Shaping a minibinder for a core-binding domain protein

The site on this Bacillaceae core-binding (CB) domain-containing protein poses a chemical problem: aromatic rings and methionines lie among charged side chains, so a binder must cover oily surface without stranding charges. All structures and binding changes here are computed, and none is confirmed by measurement.

Target sequence: MSSYKECIYIAGHIRQDKQTKMWMYSIEAGVDLAGKRKRKIKRGFKTKTEAKHAMTLAIAKLEKEAITNSETEERSMLLGDYLNYWLKMYVVSNTTHNTYKGYERIIRVHLLPALGKISLEQITVRDIQNYYLKKLRPPGECTKEDDGLSAQSVKHHHRVLCKALNDAVDWEFIDKM

Starting 79-residue binder: SASEASIYRAYLWILRRQLRRVRRELARRGFSPRAVSLREVRAEMGPPEEGAFARRPPRRLYRRVLRVALRIARRARRQ

In silico complex, binder last:
Amino acid sequence: MSSYKECIYIAGHIRQDKQTKMWMYSIEAGVDLAGKRKRKIKRGFKTKTEAKHAMTLAIAKLEKEAITNSETEERSMLLGDYLNYWLKMYVVSNTTHNTYKGYERIIRVHLLPALGKISLEQITVRDIQNYYLKKLRPPGECTKEDDGLSAQSVKHHHRVLCKALNDAVDWEFIDKM
Amino acid sequence: SASEASIYRAYLWILRRQLRRVRRELARRGFSPRAVSLREVRAEMGPPEEGAFARRPPRRLYRRVLRVALRIARRARRQ
Repeated sequence: MSSYKECIYIAGHIRQDKQTKMWMYSIEAGVDLAGKRKRKIKRGFKTKTEAKHAMTLAIAKLEKEAITNSETEERSMLLGDYLNYWLKMYVVSNTTHNTYKGYERIIRVHLLPALGKISLEQITVRDIQNYYLKKLRPPGECTKEDDGLSAQSVKHHHRVLCKALNDAVDWEFIDKM
Repeated sequence: SASEASIYRAYLWILRRQLRRVRRELARRGFSPRAVSLREVRAEMGPPEEGAFARRPPRRLYRRVLRVALRIARRARRQ
């Protein structure tokens, strides 16, 4: 599982079990990629001070591990995650409302399902060309509900994707290839 | 929602990348790179805000993260 823990380290809590009079701590260690909250709990401390000391050490260890894992396990932001971020942070206030709606639709309906799981840093020209080929169905083929898009529409998708990728490079979110 | 989770993941990834760069600059200025954690930077920067890169990205995110990190590091040194 990946190293998202470093991103959200929120709180540790000390409590006393009313039956045993023993102390415990609970640490919220973050949220994994599946959205599940992770907690660390340890019980059986005789005093509050002992529990707090142990909690402090556990927090320090988790922070150290999260930094290390971030350097070794953190690999790729998905293209889909970036495109949604780009829409919210840039497009919504740098374009007309109609342009935003058009970009949002292209991303949601077309780019995310096809390319969204590809790493932003690893997407290639071949990936993009394969996307265009799939969206452009040959005219005159009497096939399924997926007749394909006009060349003009696919050209528009290309412009949107390229703008987003160029912005990522220009803003130094990723390195140039 | 799924879209909100997506945006948050990208935001944190970007901040982490910028903080790596910023830590080198902190060391050059005589601060411990460990004086500043990603958690502290995120808390000071706040959540990703709609339209934060309005009309013209006002500055590279690096500069904003550096300013925040220096504030945190100076605060820590005073203690």

The binder's first helix lies along target Met77, Asp81, Tyr85 and Phe173, and a binder loop crosses target Met89. Each variant is compared with the working design, the best so far, which keeps a set of swaps only if predicted binding improves.

Is it true that the I14P, A52F variant binds more poorly than the starting design?

Prediction: Yes, and it sits differently. Binder Ile14 touches target Met77, Tyr85 and Phe173, whereas proline keeps only Phe173 and may distort the helix. Binder position 52 also loses its backbone hydrogen bond to target Met89, so either swap could be responsible.

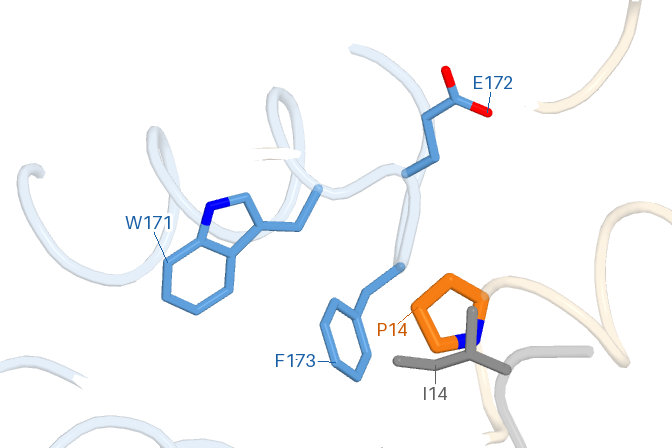
I14P near target Trp171, Glu172 and Phe173, with the old side chain gray, the new one orange and target residues blue. These views use one predicted model apiece and draw its polar contacts as dashes; the text follows the consensus of the predictions, so the two can differ.

Is the binder improved by R9V with L38F?

Prediction: It appears not; binding worsens greatly, and no reliable complex emerges. Binder Arg9 forms a salt bridge with target Asp81, which valine cannot do. Binder Leu38 rests against target Glu6, and the effect of enlarging it cannot be separated here.

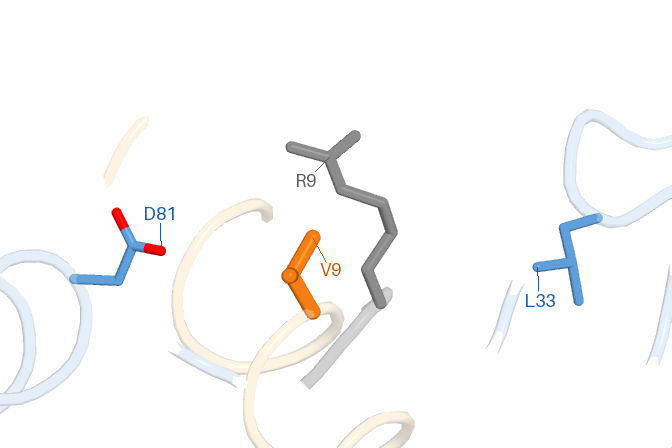
R9V with target Leu33 and Asp81.

What affinity change is expected for L38F with R42Y?

Prediction: An increase, and this becomes the working design. The binder shifts, giving up the touch of its Leu38 on target Glu6 and of its Arg42, faintly, on target Cys7. Neither new ring makes a lasting contact, so the contacts leave the gain unexplained. Since Phe38 is tolerated here, R9V looks the likelier cause of the previous loss.

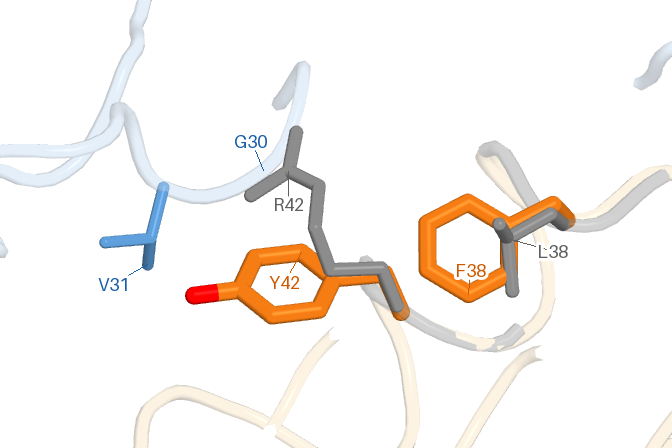
L38F and R42Y with target Gly30 and Val31.

Do R9I, E50T, F53W and P58L leave the target bound more firmly?

Prediction: No, far less firmly, with no dependable placement. Isoleucine cannot replace binder Arg9's salt bridge to target Asp81. Tryptophan may be too bulky where binder Phe53 meets target Tyr85, Met89 and Tyr90. Binder Glu50 and Pro58 also touch the target, at Val92 and Trp171, so the cause may be shared.

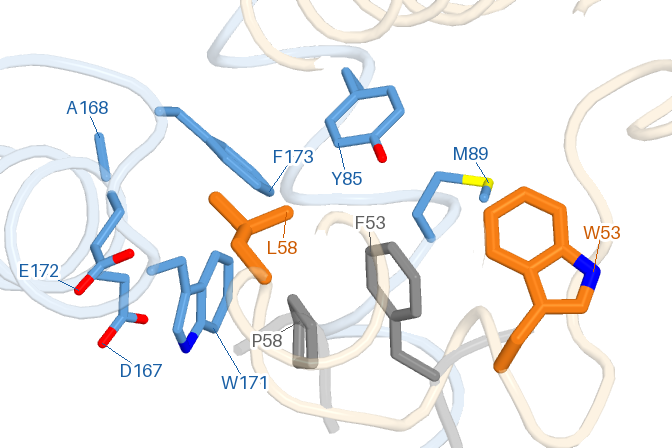
F53W and P58L with target Tyr85, Met89, Trp171 and Phe173.

What consequence do I7V, Y8D, R39A and R56L have for binding?

Prediction: Binding becomes stronger, and all four are carried forward. Binder Val7 keeps isoleucine's contacts with target Asn84, Tyr85 and Lys88. At previously idle positions, binder Asp8 pairs with target Lys52 and binder Ala39 nestles against target Ala60, while binder Leu56 stays unengaged. The binder shifts and its loop loses backbone hydrogen bonds. The new charge pairing and close packing may compensate, though no swap is isolated.

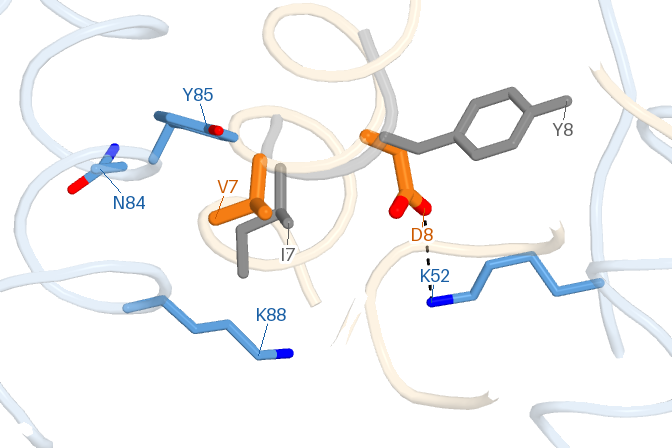
I7V and Y8D with target Lys52, Asn84, Tyr85 and Lys88.

Should the F38L, R59A variant bind worse than the working design?

Prediction: Yes, worse. Binder Phe38 now lies against target Ala60, and the smaller leucine loses that contact as the binder shifts. Alanine also removes binder Arg59's glancing touch on target Trp171. The ring may help hold this arrangement, but either swap could matter.

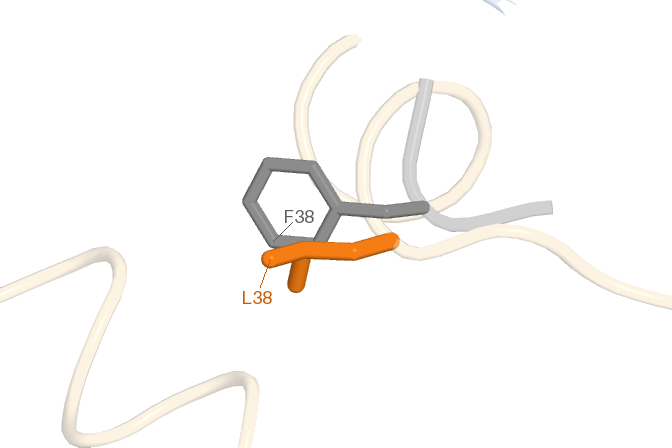
F38L, with no target residue near enough to draw.

Is it true that W13R with I14R weakens binding?

Prediction: Yes, severely, and no credible complex forms. Binder Trp13 covers target Met77 and Glu121 and hydrogen-bonds to the target's Arg75 backbone, while binder Ile14 sits against target Met77, Tyr85 and Phe173. Arginines would put charge against this largely oily patch, where shedding their water is probably costly.

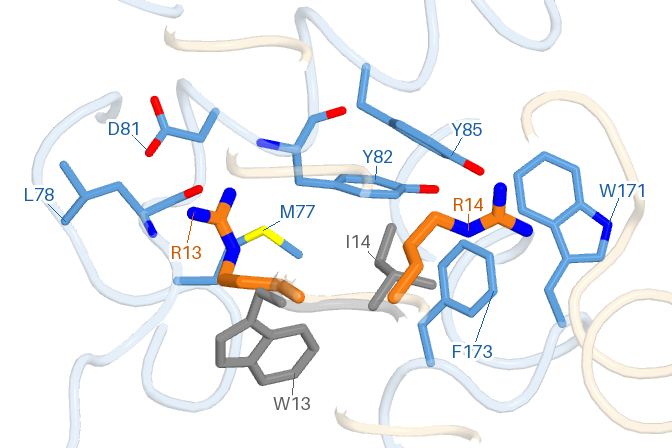
W13R and I14R with target Met77, Tyr85 and Phe173.

Is the binder improved by L12R with A43E?

Prediction: It appears so, and both join the working design. Binder Ala43 only brushes target His53 and Leu57, but glutamate forms a salt bridge with target Lys52, which binder Asp8 releases. Binder position 12 trades target Thr56 for Ile10. As the binder shifts, its Tyr11 reaches target Met89 and its Phe38 backbone bonds to target Glu63. The gain may come from this overall reseating.

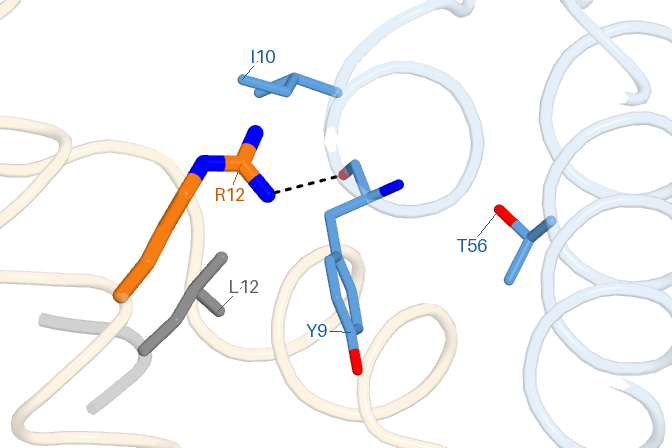
L12R with target Tyr9, Ile10 and Thr56.

What affinity change is expected for R12A, I14V, F53Q and R59A?

Prediction: A large decrease. Binder Phe53 contacts target Tyr85, Met89, Tyr90, Trp171 and Phe173, whereas glutamine merely grazes target Ser93. The shorter binder Val14 loses target Met77, binder Ala12 loses target Ile10, and binder Ala59 touches nothing steadily. Lost nonpolar packing is a plausible explanation.

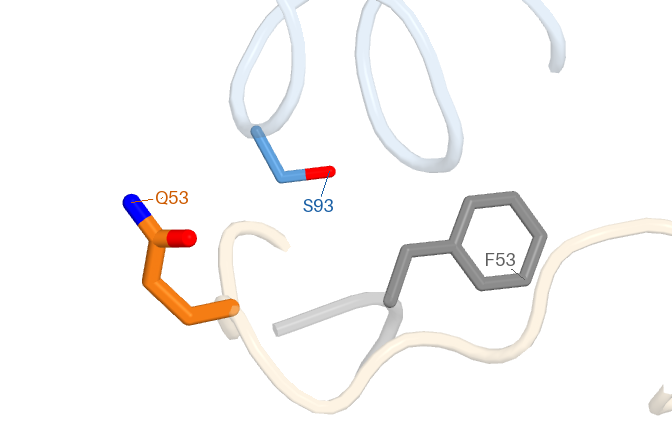
F53Q with target Ser93.

Do A2P and A52S leave the target bound more firmly?

Prediction: No, less firmly. Proline gives the previously free binder position 2 contacts with target Asn84 and Leu87. However, polar serine scarcely meets target Met89, where binder Ala52 sits snugly, and binder Tyr11 loses that methionine too. Uncovering it may outweigh the new contacts.

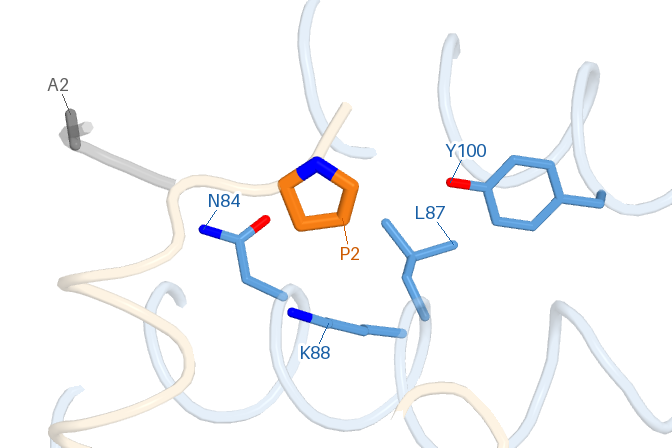
A2P with target Asn84, Leu87, Lys88 and Tyr100.

What consequence do F38R and G51S have for binding?

Prediction: Binding becomes much weaker. Binder Arg38 keeps the backbone bond to target Glu63 and adds packing there. Binder Ser51, however, loses glycine's backbone hydrogen bonds to target Lys88 and Ser93, and neighboring Glu50 lets go of target Lys88 and Val92. The loop may need a shape that glycine adopts most easily, although F38R could contribute.

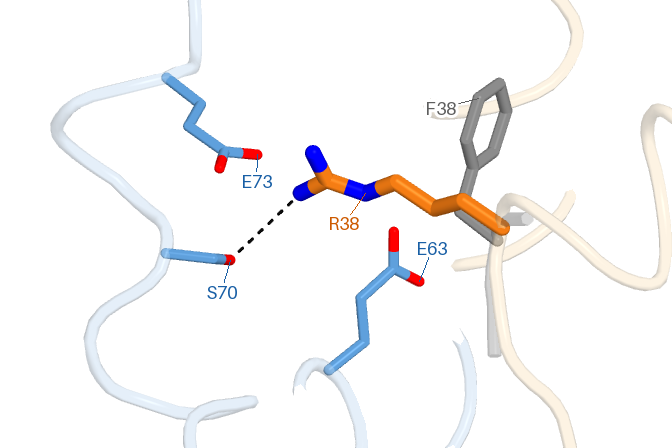
F38R with target Glu63, Ser70 and Glu73.

Should the V7D, R9V, I14E, A39Q variant bind worse than the working design?

Prediction: Yes, far worse, with no trustworthy binding position. Acids replace binder Val7 and Ile14, both of which lean on target Tyr85, and burying those charges is probably unfavorable. Valine again removes the partner of target Asp81, and glutamine may crowd target Ile59 where binder Ala39 fits.

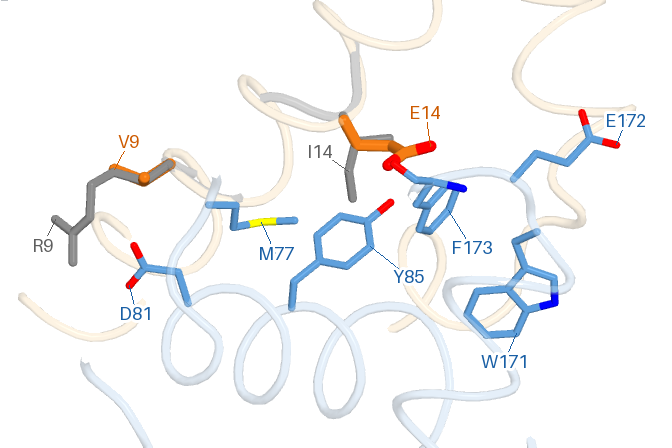
I14E and R9V with target Met77, Asp81, Tyr85 and Phe173.

Is it true that the A2P, R55L variant binds more poorly?

Prediction: Yes. Both positions gain contacts where they had none, binder Pro2 with target Asn84 and Leu87, and binder Leu55 with target Met89 and Tyr90. Yet the binder shifts, and its Tyr11, Trp13 and Arg17 lose their respective holds on target Met89, Glu121 and Phe173. Additions at the edge may disturb the center.

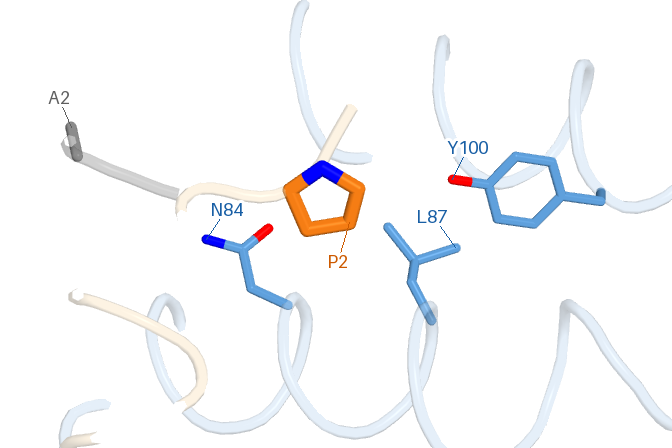
A2P with target Asn84, Leu87 and Tyr100.

Is the binder improved by I14H, A52P, A54D and P58L?

Prediction: It appears not; binding worsens sharply, and the complex cannot be placed reliably. Histidine brings polarity to binder Ile14's oily seat. Proline may reshape the loop where binder Ala52 meets target Met89, aspartate adds charge near target Ser93 and Asn94, and leucine replaces binder Pro58 against target Trp171. Their effects cannot be separated.

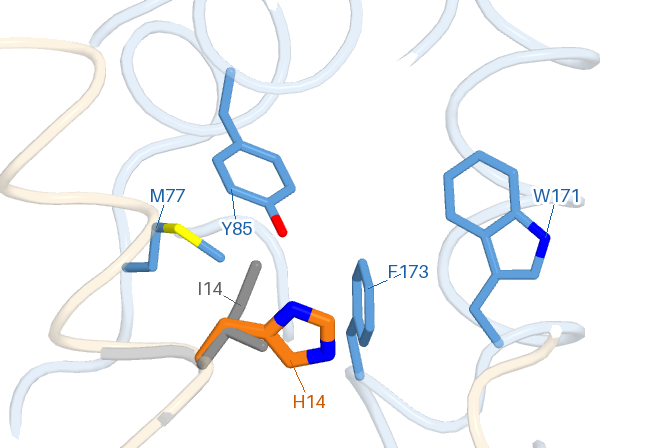
I14H with target Met77, Tyr85, Trp171 and Phe173.

What affinity change is expected for F53I with P58I?

Prediction: A large decrease. Binder Ile53 retains packing on target Met89 but loses phenylalanine's aromatic neighbors and its backbone hydrogen bond. Binder Ile58 only skims target Trp171, where proline sits closely. Both swaps remain nonpolar, suggesting that shape matters as well as oiliness.

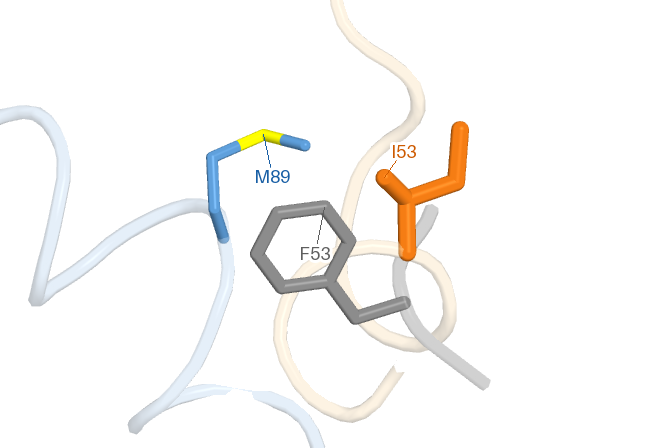
F53I with target Met89.

The best design overall carries I7V, Y8D, L12R, L38F, R39A, R42Y, A43E and R56L. It is predicted to bind far better than the start, with a confidently modelled interface.

Final sequence: SASEASVDRAYRWILRRQLRRVRRELARRGFSPRAVSFAEVYEEMGPPEEGAFARLPPRRLYRRVLRVALRIARRARRQ

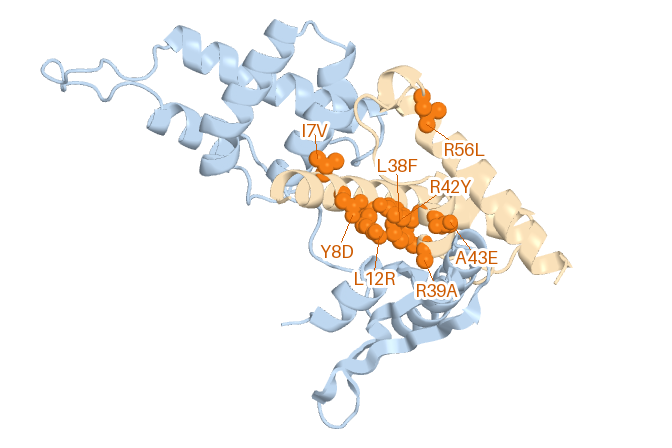
The final complex, with the target pale blue, the binder pale orange and side chains that differ from the start as orange spheres.

Although every variant combines swaps, the predictions favor a consistent core: binder Trp13 and Ile14 over target Met77, a compact nonpolar residue at binder position 7 against target Tyr85, and binder Phe53 among the target's aromatic rings. They favor keeping Gly51, Ala52 and Pro58 in the binder near target Lys88, Met89 and Trp171, respectively.

Around this core, they favor complementary charges: binder Arg9 for target Asp81, Arg17 for target Glu121 and Asp175, Arg21 for target Glu172, and Glu43 for target Lys52. Binder Phe38 and a small Ala39 suit the target helix bearing Ile59 and Glu63. The predictions argue against charging or shrinking the oily core, replacing binder Arg9 with a nonpolar residue, and adding edge contacts at the expense of central ones.